# Substitutions in a minibinder against segregation and condensation protein B

The target was segregation and condensation protein B from Gammaproteobacteria.

Target sequence: MQKINDTQLKQLIEAGVFVADGPLSIDVMRATFLSDFTVSNMQIKKVLAELELDYAPRGIQLVKVASGYRFQSNEALGVMLSKLWQENAPKYSRAMLETLALIAYRQPITRGEIEEIRGVSVSSHIVKSLSERNWIKEIGHKEVPGRPALLATTKTFLDYFSLSTLAELPSAADFTENLEKAMSAADMNEANADMSDKHTQTGMPDKRSESSQESSEKLH

Starting minibinder sequence: MSIKEKYKRTLLMLMEEYFQAVIDAFEKGETKSKKGLKKLNKKLDKIEKKFNKIFKKLEKIRRR

In silico complex, binder last:
Amino acid sequence: MQKINDTQLKQLIEAGVFVADGPLSIDVMRATFLSDFTVSNMQIKKVLAELELDYAPRGIQLVKVASGYRFQSNEALGVMLSKLWQENAPKYSRAMLETLALIAYRQPITRGEIEEIRGVSVSSHIVKSLSERNWIKEIGHKEVPGRPALLATTKTFLDYFSLSTLAELPSAADFTENLEKAMSAADMNEANADMSDKHTQTGMPDKRSESSQESSEKLH
Amino acid sequence: MSIKEKYKRTLLMLMEEYFQAVIDAFEKGETKSKKGLKKLNKKLDKIEKKFNKIFKKLEKIRRR
Repeated sequence: MQKINDTQLKQLIEAGVFVADGPLSIDVMRATFLSDFTVSNMQIKKVLAELELDYAPRGIQLVKVASGYRFQSNEALGVMLSKLWQENAPKYSRAMLETLALIAYRQPITRGEIEEIRGVSVSSHIVKSLSERNWIKEIGHKEVPGRPALLATTKTFLDYFSLSTLAELPSAADFTENLEKAMSAADMNEANADMSDKHTQTGMPDKRSESSQESSEKLH
Repeated sequence: MSIKEKYKRTLLMLMEEYFQAVIDAFEKGETKSKKGLKKLNKKLDKIEKKFNKIFKKLEKIRRR
């Protein structure tokens, strides 16, 4: 085992996090580029805390997410930086969002249980799409006939939303007032005003509502 | 809170609104009738539109 001083350790961790394809956990750091050195978890955590402070005033930041540590651009610069590329974010269908929401809040849960609550079948395409994004995974099987898979969210889901644990998901008790504030802060004032006024009164379907399900797959 | 974090928080709250709408309908038995499902689906469509609007904004500025 080799010795490493604080300056060298800091440089190595900084570079490792920079070149990594995704968030790095302390365990992965120890198993890979720190494996030949005598370092404690406390030393590594101290270095990571120092790096967080060093980068606080810079254009990139070191952050901790559920899967570990990563660099990301300073969020204040995000709008300007988005001009570097045109990302076509996949549109989430109603079915994808409801399935994801039910899994997030009721995991572990089976596809059949989701269908029972929702009142409609859950297409295999929906589950496949969420799995391909690595937002959900199978974590076991329910011990009933057929042994259906139990579904749960992944650490990738938590990382995307900058959550450390599932306990950080919003609860029903907190959401109504905070949602209105959050929508306003996101420059959604026009949409919020319309939605809050007409939301419950204009739920009456028209002649076209039955076919909208078929036509939505054509757009985007 | 940064704009990116505000968007992420908004998406989570919309996801919770989705969940609550489905559960409320389920508990009222509305998911067992065609009329009840139509009512629920219209509500979910409105939430889905809000979600995708914010999701587009976040994905445009999110790098990592």

All structures and binding effects described here came from computation rather than measurement.

## Variant 1: p.Tyr7Trp/p.Phe51Leu/p.Lys60Asn

On this prediction, p.Tyr7Trp/p.Phe51Leu/p.Lys60Asn would make binding much weaker than in the starting design. Binder Tyr7 had rested on target Ala186 and Phe51 on target Tyr92 and Leu97, while Lys60 grazed target Ser82 and Trp85. Shrinking Phe51 may have cost hydrophobic packing, but the variant could not be placed reliably on the target.

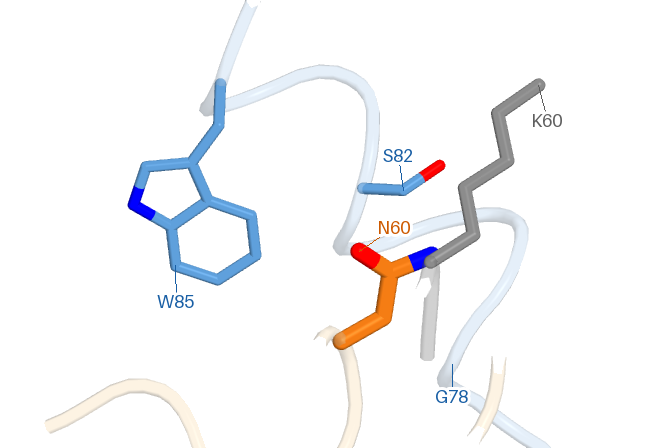
Binder p.Lys60Asn near target Gly78, Ser82 and Trp85, with the old side chain gray, the new one orange and target residues blue. Each close-up shows one of several predicted models, with close polar atoms joined by dashes; the text follows the consensus of the predictions, so the two can differ.

## Variant 2: p.Lys38Leu/p.Asn52His

In the p.Lys38Leu/p.Asn52His variant, the predicted interaction was greatly weakened. Binder Lys38 had no steady partner, whereas Asn52 had touched target Lys91 and hydrogen-bonded to the target's Tyr92 backbone. A bulkier histidine might not reproduce that bond, although no dependable complex emerged to check this.

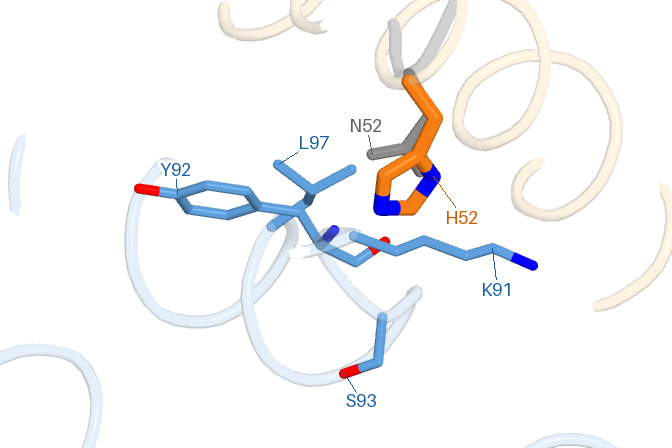
Binder p.Asn52His, overlaid on the earlier pose, beside target Lys91, Tyr92 and Ser93.

## Variant 3: p.Glu5Ser/p.Glu48Gln

With p.Glu5Ser/p.Glu48Gln, the binder's modelled hold was far looser. Binder Glu5 had made a backbone hydrogen bond to target Glu75, despite their like charges, and binder Glu48 had lain against target Arg94 and Leu97. Removing a negative charge beside Arg94 was one possible cost, but the new geometry was uncertain.

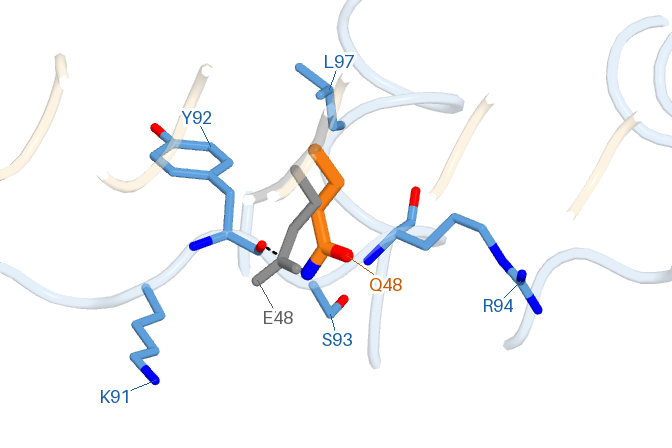
Binder p.Glu48Gln with target Tyr92, Arg94 and Leu97.

## Variant 4: p.Ser2Ile/p.Lys38Arg/p.Lys42Arg

The model said p.Ser2Ile/p.Lys38Arg/p.Lys42Arg severely weakened the interface. Binder Ser2, in the opening loop, had hydrogen-bonded to target Glu75, which an isoleucine side chain cannot do. The helix 2 substitutions conserved charge, and of those lysines only Lys42 had brushed the target, at Asp206. Without a trustworthy placement, the cause stayed open.

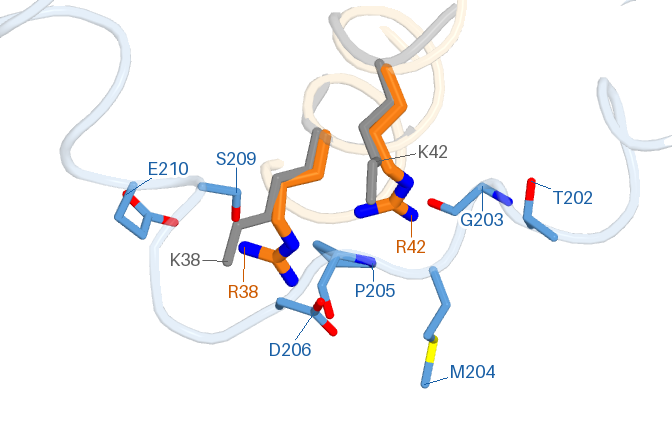
Binder p.Lys38Arg/p.Lys42Arg, overlaid on the earlier pose, near target Met204, Pro205 and Asp206.

## Variant 5: p.Met15Leu/p.Asn41Trp/p.Leu44Arg

The binder with p.Met15Leu/p.Asn41Trp/p.Leu44Arg was expected to bind far less avidly than the running best, still the starting design. Binder Met15 had nestled among target Leu100, Ala101, Phe157 and Phe161. On helix 2, Asn41 had hydrogen-bonded to target Arg94 and Arg118, and Leu44 had leaned on that same Arg94. No reliable arrangement was found; a branched residue in the pocket, tryptophan's bulk or repulsion between arginines could each have contributed.

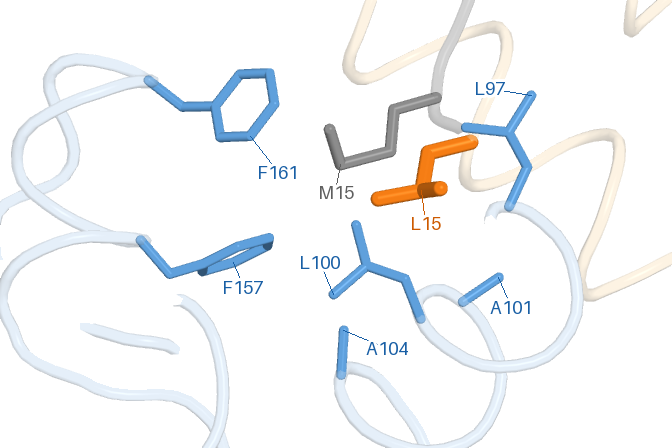
Binder p.Met15Leu among target Leu100, Ala101, Phe157 and Phe161.

## Variant 6: p.Met13Gln/p.Glu16Trp/p.Phe26Tyr

When p.Met13Gln/p.Glu16Trp/p.Phe26Tyr was tried, binding rose, according to the model. All three positions lay on helix 1, and the pose shifted. Binder Trp16 kept the glutamate's contacts with target Tyr105, Pro170, Ser171 and Phe175, and traded a hydrogen bond to the target's Ala172 backbone for packing against that residue. A broad indole plausibly suited this ring-lined surface better than a carboxylate, which is costly to bury.

Binder Gln13 only skimmed target Pro170 and Phe175, where methionine had packed and also reached Asn178 and Leu179. Binder Tyr26 stayed against target Glu116 and Ile117. No substitution could be credited alone, and all three were carried into the new running best.

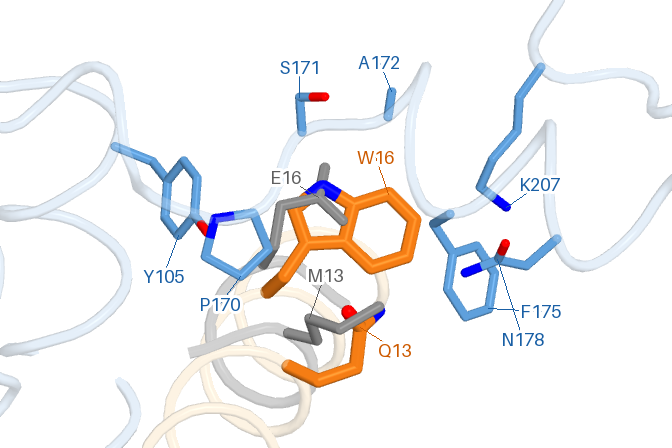
Binder p.Met13Gln/p.Glu16Trp with target Tyr105, Pro170, Ala172 and Phe175.

## Variant 7: p.Lys8Arg/p.Leu11Asn

On this prediction, p.Lys8Arg/p.Leu11Asn would make binding stronger. Binder Lys8 had hydrogen-bonded to target Ser162 but sat near the like-charged target Arg70. In a different pose, Arg8 bonded to the target's Tyr160 backbone and lay against Tyr160 and Phe161. Binder position 11 moved from target Phe161 to Tyr92. Relief of repulsion may have helped, as may the repositioning itself. Both substitutions joined the running best.

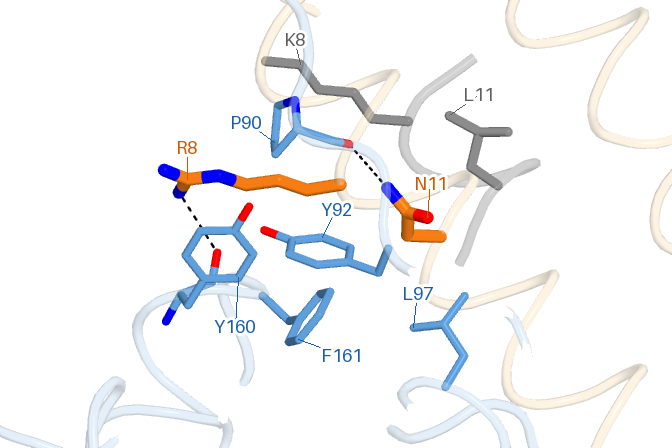
Binder p.Lys8Arg/p.Leu11Asn, with the old binder overlaid on the new pose, beside target Tyr92, Tyr160 and Phe161.

## Variant 8: p.Met1Ile/p.Asp45Arg

In the p.Met1Ile/p.Asp45Arg variant, the computed interaction was sharply weakened. Binder Met1 had touched target Glu75 and shared a backbone hydrogen bond with it, while binder Asp45 had formed a salt bridge with target Arg94. The charge reversal probably turned attraction into repulsion, though the complex was too uncertain to show it.

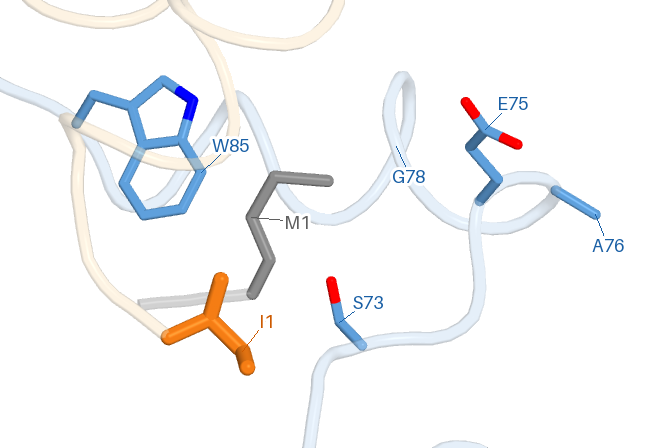
Binder p.Met1Ile near target Ser73, Glu75 and Ala76.

## Variant 9: p.Lys6Val/p.Asn11Trp/p.Thr31Asp

With p.Lys6Val/p.Asn11Trp/p.Thr31Asp, the predicted hold was much looser. Binder Lys6 had hardly reached target Val79, but Asn11 had met target Tyr92. Binder loop residue Thr31 had contacted target Ile117 and Arg118, hydrogen-bonding to the former's backbone. Crowding at position 11 or a disturbed loop might explain why no convincing fit emerged.

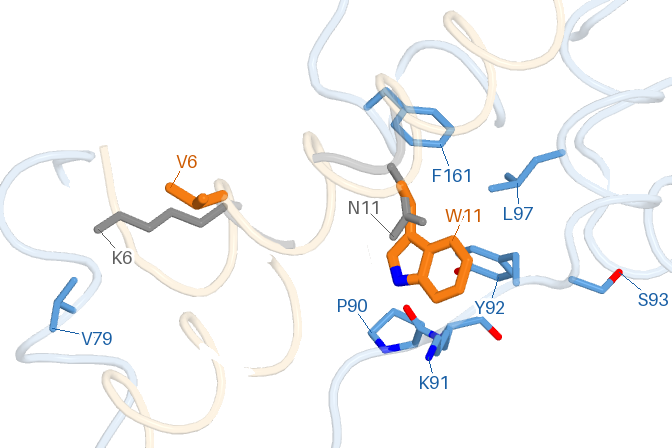
Binder p.Lys6Val/p.Asn11Trp, overlaid on the earlier pose, near target Val79, Tyr92 and Phe161.

## Variant 10: p.Arg9Glu/p.Tyr18Leu

The model said p.Arg9Glu/p.Tyr18Leu greatly weakened the interface. Binder Tyr18 had spanned target Arg94, Leu97 and Glu98, whereas the smaller leucine missed Leu97. Binder position 9 lost its faint contact with target Glu75.

As the pose shifted, binder Leu12 left target Leu163 and Pro170, while binder Glu48 and Arg62 picked up target Arg94 and Asn88, respectively. The tyrosine ring may have helped seat helix 1, but the charge reversal could also have mattered.

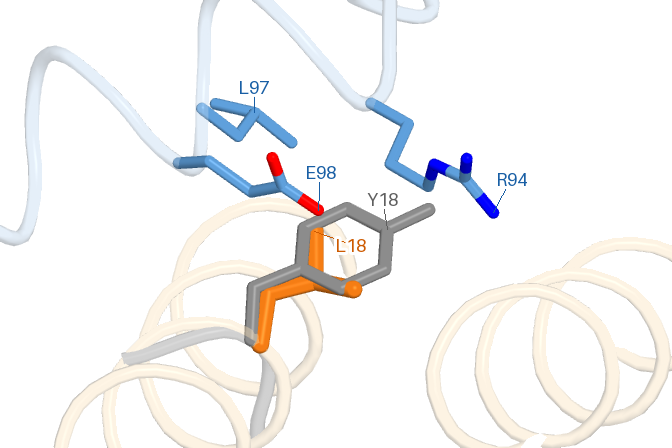
Binder p.Tyr18Leu, with the old binder overlaid on the new pose, against target Arg94, Leu97 and Glu98.

## Variant 11: p.Leu14Phe/p.Glu27Lys/p.Lys46Gln

The binder with p.Leu14Phe/p.Glu27Lys/p.Lys46Gln was expected to bind much less avidly than the running best. Binder Leu14 had sat against target Leu97, Glu27 had grazed target Arg106 and Gln201, and Lys46 had no lasting contact. Extra bulk at 14 or positive charge near Arg106 may have interfered, but the variant's placement was unresolved.

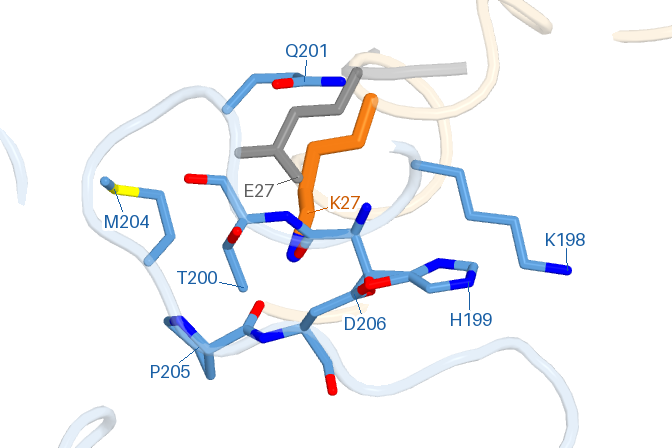
Binder p.Glu27Lys, overlaid on the earlier pose, near target Thr200, Gln201 and Met204.

## Variant 12: p.Ile3Thr/p.Leu12Met/p.Glu17Arg

When p.Ile3Thr/p.Leu12Met/p.Glu17Arg was tried, modelled binding dropped steeply. Binder Ile3 had touched target Ser82, and Leu12 had fitted among target Phe161, Leu163 and Pro170; binder Glu17 had no regular partner. Flexible methionine perhaps suited that hydrophobic patch less well, though there was no credible complex to inspect.

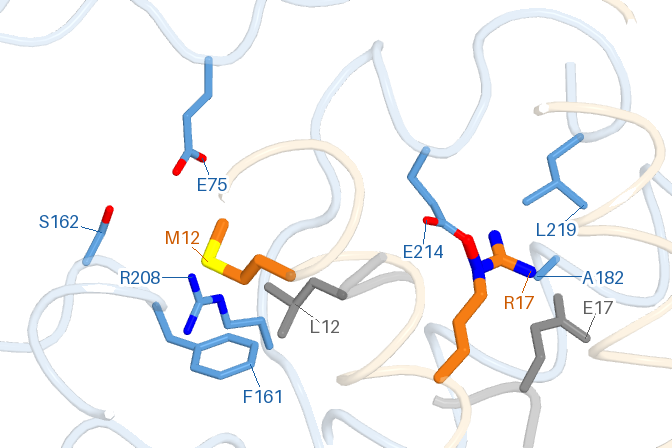
Binder p.Leu12Met/p.Glu17Arg with target Phe161, Ser162 and Ala182.

## Variant 13: p.Arg8Lys/p.Phe19Tyr/p.Val22Leu

On this prediction, p.Arg8Lys/p.Phe19Tyr/p.Val22Leu would make binding stronger. Binder Tyr19 retained target Leu102, Tyr105 and Arg106, lost Ala101, and added a hydrogen bond to Arg106, presumably through its hydroxyl. The longer binder Leu22 kept target Arg118 and exchanged Ile117 for Glu98 and Leu102. The restored binder Lys8 still bonded to the target's Tyr160 backbone, so that bond did not require arginine.

With a shift in pose, binder Ile23 moved from target Leu102 to Arg106, binder Ile3 left target Ser82, and binder Thr31 lost its bond to target Ile117. The new hydrogen bond and longer reach may together have outweighed the losses. This variant became the running best.

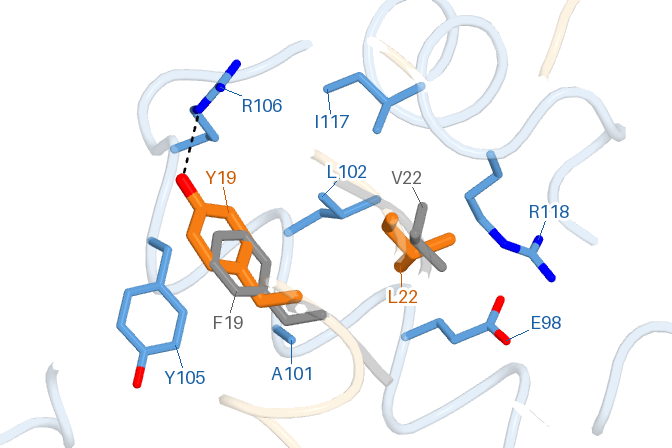
Binder p.Phe19Tyr/p.Val22Leu among target Glu98, Leu102, Arg106 and Arg118.

## Variant 14: p.Asn11Leu/p.Gln13Glu/p.Trp16Tyr

In the p.Asn11Leu/p.Gln13Glu/p.Trp16Tyr variant, the predicted interaction was heavily weakened. Binder Tyr16 kept tryptophan's partners and added a hydrogen bond to the target's Ala172 backbone, while binder Glu13 stayed peripheral, so these contacts explained little.

Binder Leu11 returned from target Tyr92 to Phe161, and the pose shifted. Binder Leu14 and Met15 both lost target Leu97, and binder Glu17 lost target Phe175. Gains elsewhere, including binder Met15 against target Phe161, apparently did not compensate.

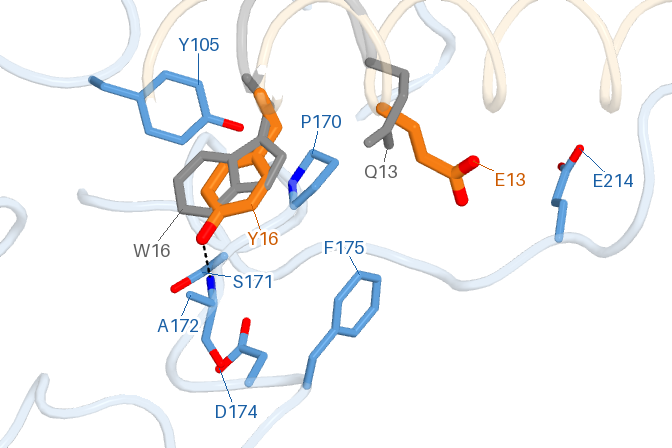
Binder p.Gln13Glu/p.Trp16Tyr with target Tyr105, Pro170, Ala172 and Phe175.

## Variant 15: p.Leu12Val/p.Gln20Arg/p.Leu37His

With p.Leu12Val/p.Gln20Arg/p.Leu37His, the computed hold was looser. Binder Val12 kept target Phe161 and Pro170 but fell short of Leu163, and binder position 20 remained unengaged. Binder His37 stayed on target Gly119 and added a hydrogen bond to the target's Arg118 backbone. In the shifted pose, binder Arg62 bonded to the target's Glu87 backbone, while binder Glu17 left target Phe175. The lost packing may have counted for more than the added bonds.

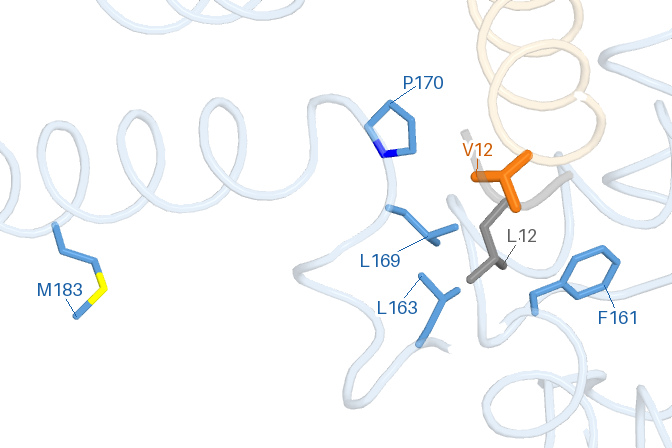
Binder p.Leu12Val beside target Phe161, Leu163 and Pro170.

## The final design

Variant 13 was the best overall, with a confidently modelled interface and far better predicted binding than the start. Its net substitutions were p.Leu11Asn/p.Met13Gln/p.Glu16Trp/p.Phe19Tyr/p.Val22Leu/p.Phe26Tyr.

Final sequence: MSIKEKYKRTNLQLMWEYYQALIDAYEKGETKSKKGLKKLNKKLDKIEKKFNKIFKKLEKIRRR

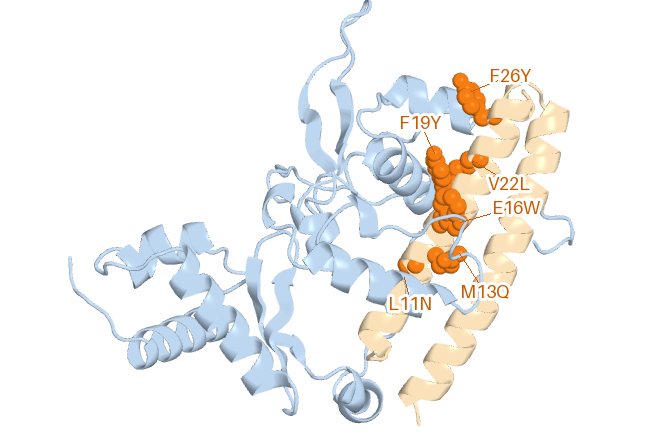
The final complex, with the target pale blue, the binder pale orange and side chains differing from the start as orange spheres.

## What the predictions favored

Because substitutions always came in groups, preferences at single positions remained inferences. Binder helix 1 carried most of the interface, and the predictions favored hydrophobic side chains at its center: Leu12 against target Phe161, Leu163 and Pro170; Leu14 and Met15 around target Leu97; and Leu22 against target Leu102. They also favored aromatic rings, with Trp16 by target Tyr105 and Pro170, Tyr18 across target Arg94 and Leu97, and Tyr19 and Tyr26 hydrogen-bonding to target Arg106 and Glu116, respectively.

Around this core, the favored binder had a basic residue at 8 for the target's Tyr160 backbone, a small polar Asn11 beside target Tyr92, and Thr31 against target Ile117. On helix 2, acidic Asp45 and Glu48 formed salt bridges with target Arg94.

The predictions argued against shrinking binder positions 12, 16 or 18, enlarging 11 or 14, and removing negative or adding positive charge near target Arg94. Extra hydrogen bonds did not ensure better predicted binding when helix 1 lost packing against target Leu97 or Leu163.